The starting design is a 112-residue nanobody (VHH) against a CARD domain-containing protein from Patella caerulea. It sits on a mostly helical face of the target, using all three CDRs and some framework.

Target sequence, possibly one domain of the protein: MQKQSSERIPDEHMAILQPHHDYMLDKIDPEPIVHSMFSKEIFSLDDKEQVLKADNRRNKMVIFLKLLYRSGSNAYPVFYEALENSGYVEMIKLFDDQDKQNRTSEPTFDLK

Starting nanobody: EVQLVESGGGLVQAGGSLRLSCVASGITLEDNLLAWYRQPPGNERDWVATIFDDLTVYADSVKGRFTVSRDNAKNTLYLQMNSLEPEDTATYYCWDLDTDIWGQGTLVTVSS

Here is the predicted structure of the unmutated complex.
């Protein structure tokens, strides 16, 4: 996959991920995830190899997140699916709760 | 040695402003994933803001009031806090995610 250098993950998606950096760095193994990102053309071959070359899981995840944040609007949905398919149920729940929290606003009255 | 040192905390009246600084030594902040977190008294550490490249993202509770920025020449991360509320009372920490280095924190107390 060739990714445009000016593409960025949307603010909406970053806002779901950012509160959970510590969890992701602690719990997620990016190796199976990065293969999905490559196969779905979110990451290039060079991107995948950068992740896989890192010395340990945490450093792989730091590189992974930087690449994810430099990717376009499909980065988060593909990452979400890859986590789901790899059995990261707790991470998915954290993301779902965060997305709901971010969308929450005070109710407005219907004027009917 | 590698360290991050926060400063600029203190006591401020609600509605006031503070600017926090995080000065790095032994590492270069340019190109790193950098974040501000805060820990309210008796509570867990909460994400506040992240800066990476030209991207900035804020927690909903601070959006529109806080601004994160970086001065690469001074190797310093900033958090400008405006329209402060008592709920913003916390110890504020900077975190360099690339190196997993945290500062020692600076206390912000917002009185009503």
């Amino acid at each position: 996959m060739q990714k445009q250098s000016s593409e960025r993950i949307p603010d909406e998606h970053m806002a779901i991920l950012q509160p959970h950096h510590d969890y992701m760095l602690d719990k997620i193994d990016p190796e199976p995830i990065v293969h999905s990102m490559f196969s779905k053309e979110i990451f290039s071959l060079d991107d995948k190899e950068q992740v896989l070359k890192a010395d340990n899981r945490r450093n792989k995840m730091v590189i992974f997140l930087k690449l994810l944040y430099r990717s376009g609007s499909n980065a988060y949905p593909v990452f979400y699916e890859a986590l789901e398919n790899s059995g990261y149920v707790e991470m998915i729940k954290l993301f779902d709760d965060q997305d709901k929290q971010n969308r929450t606003s005070e109710p407005t009255f219907d004027l009917k | 040695e590698v360290q991050l040192v926060e400063s600029g905390g203190g006591l401020v009246q609600a509605g006031g402003s503070l600017r926090l600084s995080c000065v790095a030594s032994g590492i270069t902040l340019e190109d790193n994933l950098l974040a501000w977190y805060r820990q309210p008294p008796g509570n867990e550490r909460d994400w506040v803001a992240t800066i990476f490249d030209d991207l900035t993202v804020y927690a909903d509770s601070v959006k529109g009031r806080f601004t994160v920025s970086r001065d690469n020449a001074k190797n310093t991360l900033y958090l400008q806090m405006n329209s402060l509320e008592p709920e913003d009372t916390a110890t504020y920490y900077c975190w360099d995610l690339d190196t997993d280095i945290w500062g020692q924190g600076t206390l912000v107390t917002v009185s009503s």

All structures and effects of changes described here are computational predictions, not measurements. Numbering is sequential along each chain rather than by an antibody scheme.

In CDR1, the backbone of D31 hydrogen-bonds to target K66, and L33 rests against target K66 and Y69. In CDR2, T50 hydrogen-bonds to target Q18, F52 lies against target K66, Y69 and R70, and D53 and D54 form salt bridges with target R70 and R8, respectively. Binder L55 and V57 flank target M14, while framework W47 covers target Q18 and P19. In CDR3, W95 and L97 meet the target's H21, D22 and L25, and D98 and D100 pair with target K66 and R58. Each variant is built on the running best and compared with it, beginning with this design.

T50Y/F52Y is predicted to destabilize the complex greatly. The variant has no reliable pose, so its new contacts are unknown. Both changes enlarge buried CDR2 side chains, and a ring replacing the small threonine may crowd target Q18.

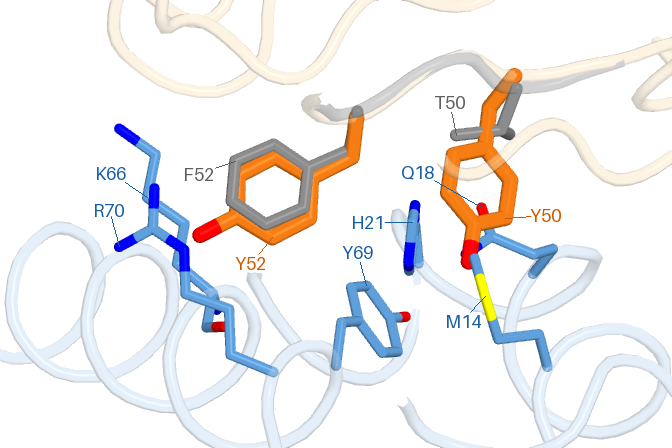
T50Y/F52Y overlaid on the earlier pose near target Q18, K66, Y69 and R70, with old side chains gray, new ones orange and target residues blue. The close-ups each come from a single predicted structure, whose polar contacts are dashed; the text counts only contacts that most of the models share.

V57D/T99N is a much poorer predicted binder and also cannot be placed with confidence. Binder V57 touches target M14, A15 and Q18, whereas T99 in CDR3 has no consistent partner. Putting a carboxylate on that largely nonpolar patch, close to target D11, is a plausible cost.

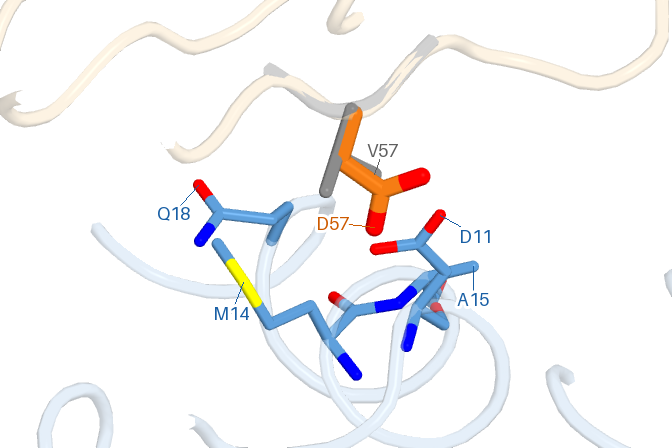
V57D overlaid on the earlier pose, with target D11, M14, A15 and Q18.

L33Y/D100N is predicted to be harmful. Binder Y33 keeps contact with target Y69 and hydrogen-bonds to Q18, while N100 trades the salt bridge with target R58 for contact with L25. The pose shifts, and the binder loses the links from D31 to target K66 and from D54 to target R8. The larger ring may be what displaces it.

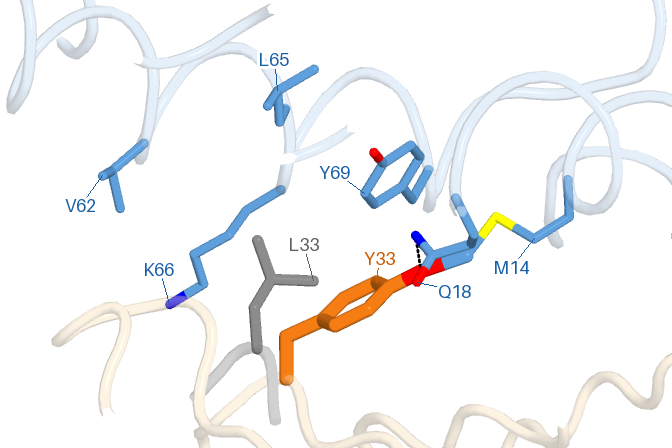
L33Y with target Q18, K66 and Y69.

F52Y/D100E also gives a poorer predicted binder. Binder E100 retains the salt bridge to target R58, but Y52 leaves target K66, Y69 and R70 to touch M14 and hydrogen-bond to the I9 backbone. In the shifted pose, binder D31 and L33 both lose target K66, and the new contacts apparently do not compensate.

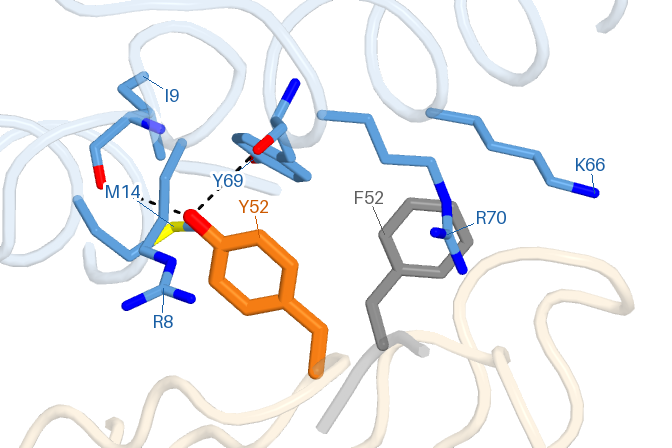
F52Y with target I9, M14, K66, Y69 and R70.

T56Q/L97R is predicted to be very harmful, leaving no dependable pose. Binder T56 has no regular contact, but L97 nestles against target H21 and L25, with its backbone hydrogen-bonded to R58. Arginine would bring positive charge into a greasy site beside that target arginine, which could explain the loss.

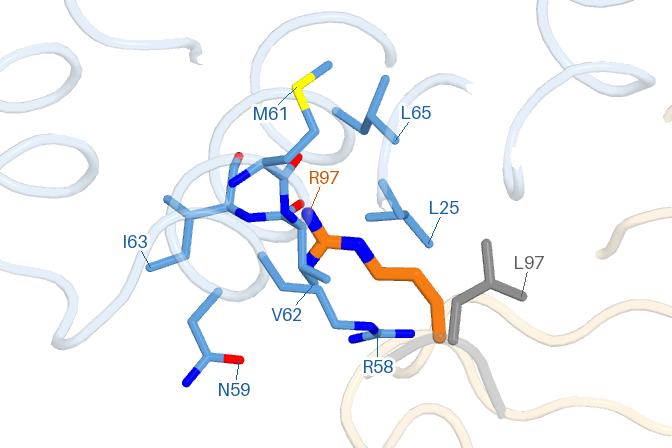
L97R overlaid on the earlier pose, with target L25, R58, V62 and L65.

N32D/D100N is predicted to stabilize the complex greatly and becomes the running best. Position 32 in CDR1 only grazes target K66 before and after, though the added negative charge may suit this basic region. Binder N100 again exchanges target R58 for L25. Framework Y37 gains a hydrogen bond to the target Q18 backbone, and binder L97 reaches target V62. Losing a negative charge near target D22 and D26 may help, but D100N also appeared in a poorer variant, and neither change is tested alone.

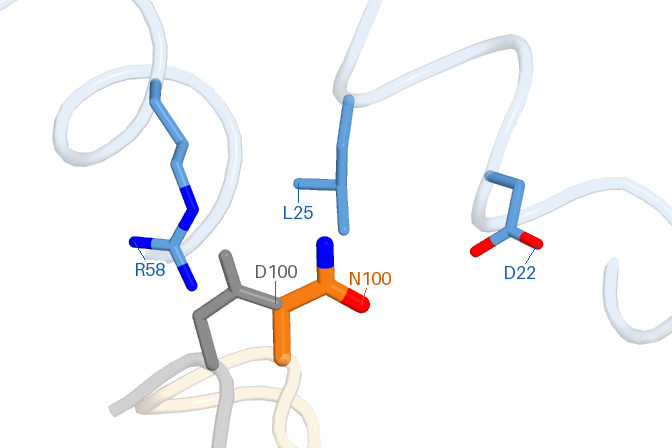
D100N with target D22, L25 and R58.

D53N/L97A/N100Y makes a far poorer predicted binder. Neutral N53 gives up the salt bridge to target R70. Binder L97 now lies among target L25, V62, L65 and K66, whereas alanine reaches only H21. Binder Y100 adds a hydrogen bond to target D22 and contact with R58, seemingly too little to replace the lost charge pair and hydrophobic packing.

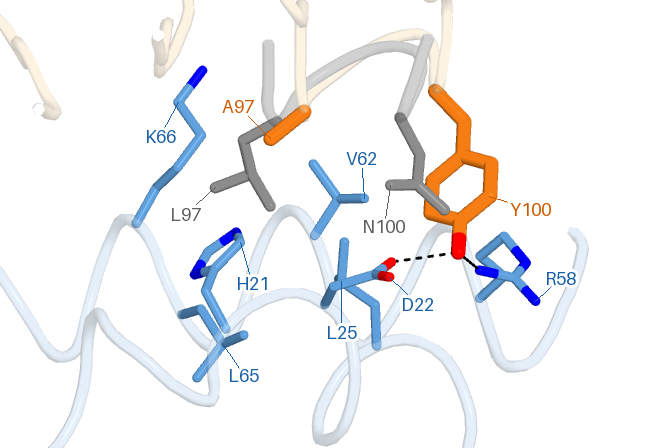
L97A and N100Y with target H21, D22, L25, R58, V62 and L65.

With D31N/F52P/N100F, the complex is predicted to be greatly destabilized, and no clear pose emerges. Proline removes the ring that meets target K66, Y69 and R70 and may distort CDR2. The variant also takes a negative charge from near target K66 and puts a bulky ring beside target L25, so the cause is unresolved.

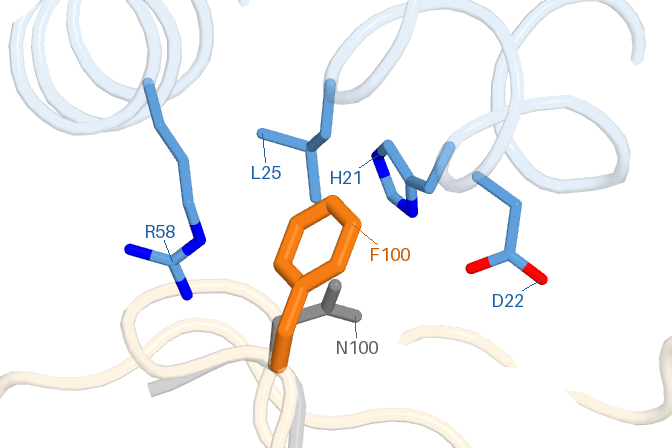
N100F overlaid on the earlier pose, with target H21, D22, L25 and R58.

D31R/L33S/F52E is predicted to do severe harm, again without a trustworthy pose. Binder L33 and F52 supply the nonpolar surface against target Y69, and both become polar. Arginine at binder position 31 may also repel target K66.

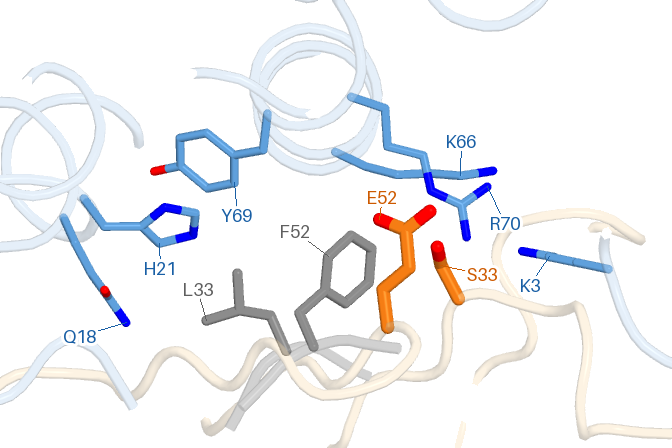
L33S and F52E with target H21, K66, Y69 and R70.

F52L/V57Y is a better predicted binder and is carried forward. Binder L52 keeps target K66 and R70 but lets go of Y69. Where valine touched target M14 and A15, Y57 spans R8, I9 and M14 and hydrogen-bonds to the Y69 backbone. Binder W47 and T50 also gain contact with target M14. The smaller leucine may leave room for the tyrosine, so the two changes could work together.

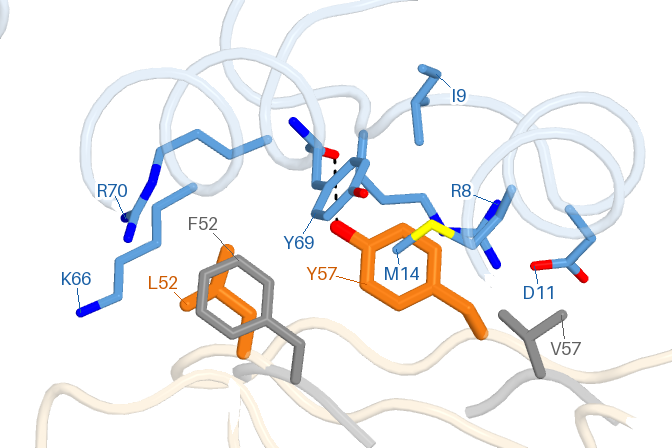
F52L and V57Y with target R8, I9, M14, K66, Y69 and R70.

D31P/L52Y is predicted to destabilize the complex. Binder Y52 regains target Y69 and hydrogen-bonds to the K66 backbone, but P31 loses the backbone hydrogen bond that D31 made to target K66. Framework K63 also loses contact with target D11. These losses may outweigh what the ring adds.

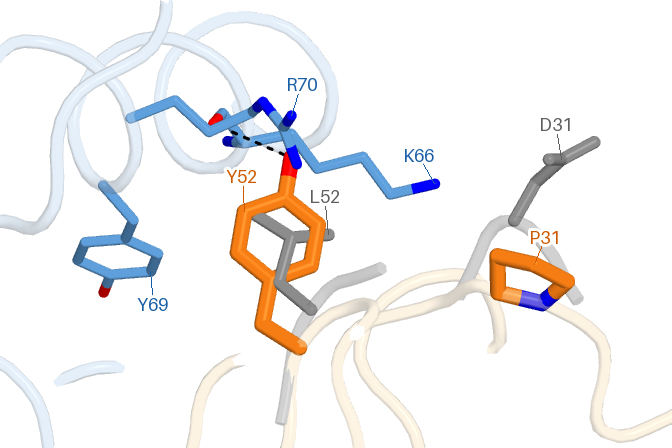
D31P and L52Y with target K66, Y69 and R70.

E30S/W95H/N100K is predicted to be helpful and becomes the running best. Position 30 in CDR1 has no lasting contact in either form. Binder W95 rested against target H21, while the smaller H95 hydrogen-bonds to D22. Binder N100, which by now hydrogen-bonds to target D22, gives way to a lysine that stretches along D22 and L25 to a salt bridge with D26, despite the like charge of nearby R58. Binder L97 moves from target L25 and V62 to H21. A better match to the acidic patch is a likely explanation, though the three changes share the credit.

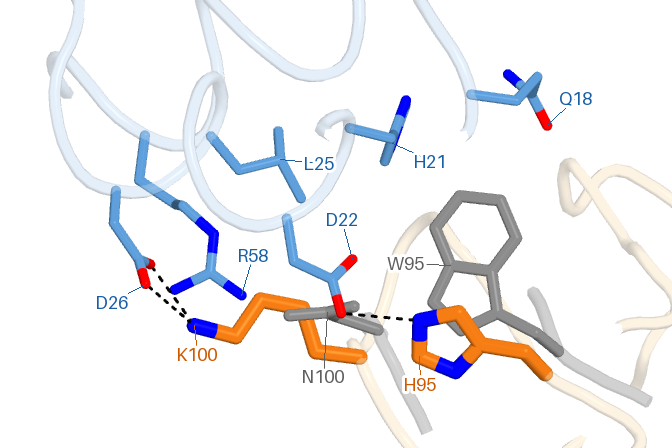
W95H and N100K with target H21, D22, L25, D26 and R58.

T56H/Y57H/Y58R yields a poorer predicted binder. Binder H56 preserves the backbone hydrogen bond that T56 now makes to target R8. Binder H57 keeps target I9 and M14 and hydrogen-bonds to D11, but loses the tyrosine's contacts with R8 and Y69. Arginine at binder position 58 only brushes target D11, where Y58 made a backbone hydrogen bond. CDR2 thus seems to hold this end of the site less fully.

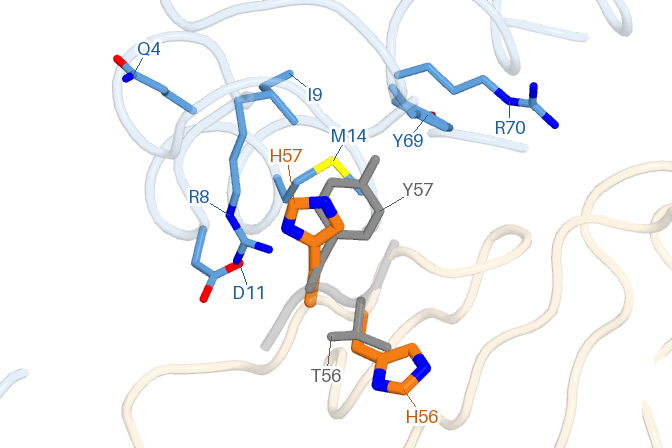
T56H and Y57H with target R8, I9, D11, M14 and Y69.

L52F/Y57T/K100D is predicted to destabilize the complex severely. Binder F52 recovers target Y69, but T57 reaches only target M14 and Q18. Binder D100 pairs with target R58 again, abandoning D22, L25 and D26. The pose shifts and framework Y37 loses target Q18. Although some starting contacts return, they appear to be worth less than those given up.

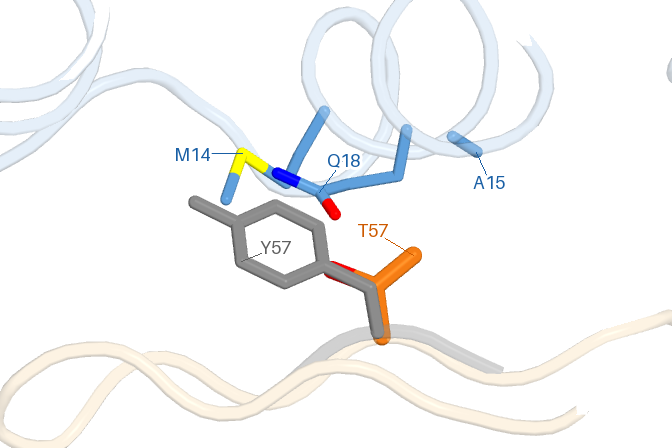
Y57T with target M14, A15 and Q18, the old binder overlaid on the new pose.

T56L/Y58F is predicted to be harmless, with no clear gain, and is not kept. Both CDR2 positions retain their hydrogen bonds, to target R8 and D11 respectively. Those bonds use the binder's backbone, which probably explains why neither hydroxyl is missed.

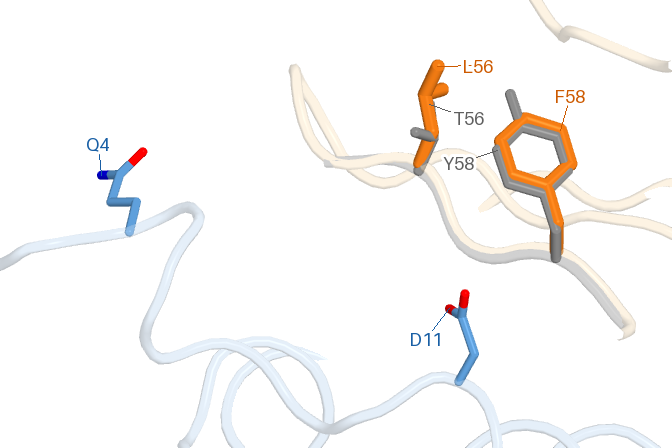
T56L and Y58F with target Q4 and D11.

D54A/Y57G is a much poorer predicted binder. Binder D54 no longer has a steady partner in the running best, and alanine finds none. Glycine at position 57 merely skims target R8, D11 and M14, losing the ring's packing and its hydrogen bond to the target Y69 backbone. That is the likelier cause, although the change is not isolated.

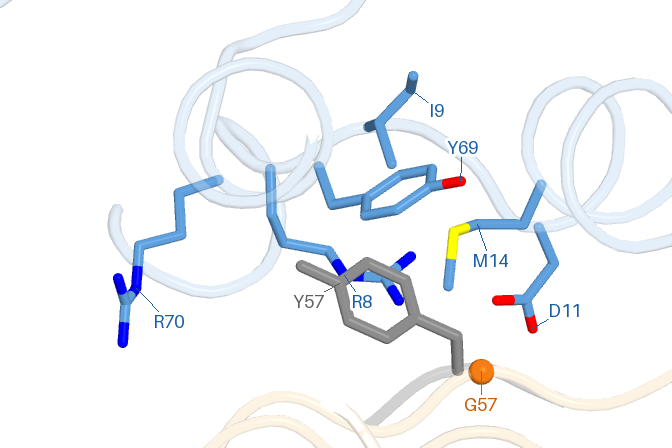
Y57G with target R8, I9, D11, M14 and Y69.

The best design overall carries E30S/N32D/F52L/V57Y/W95H/D100K. It is a far better predicted binder than the start, and its interface is modelled with confidence.

Final nanobody: EVQLVESGGGLVQAGGSLRLSCVASGITLSDDLLAWYRQPPGNERDWVATILDDLTYYADSVKGRFTVSRDNAKNTLYLQMNSLEPEDTATYYCHDLDTKIWGQGTLVTVSS

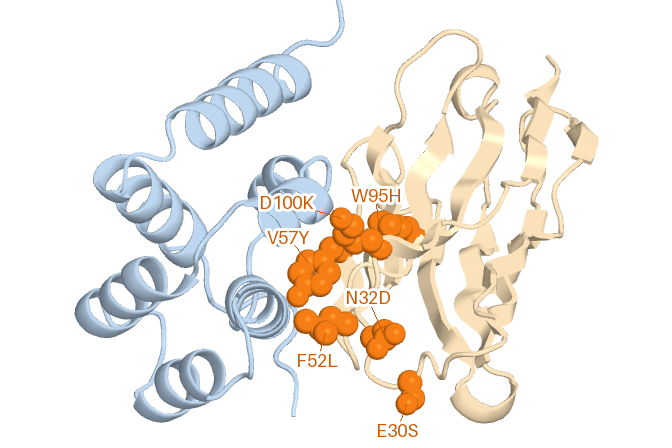
The final complex, with the target pale blue, the binder pale orange and side chains that differ from the start as orange spheres.

For this target, the predictions favor a long aromatic side chain with a hydrogen-bonding tip at binder position 57, where tyrosine spans target R8, I9, M14 and Y69. Beside it they favor a moderate hydrophobic residue such as L52, with L33 against target Y69 and compact T50 joining framework Y37 and W47 around target Q18. Binder positions 56 and 58 bond through their backbones and tolerate leucine and phenylalanine.

The favored charges follow the target's surface. Binder D53 and D98 pair with target R70 and K66, D31 holds K66 through its backbone, and K63 pairs with target D11. In CDR3, H95 and K100 meet the acidic D22 and D26, while leucine suits position 97 beside target H21.

Since changes always come in groups, the cautions are inferences. The predictions argue against small or acidic residues at binder position 57, tyrosine, proline or glutamate at 52, and alanine or arginine at 97. They also disfavor extra bulk at 33 or 50, rings at 100, and replacing the aspartates at 31 and 53.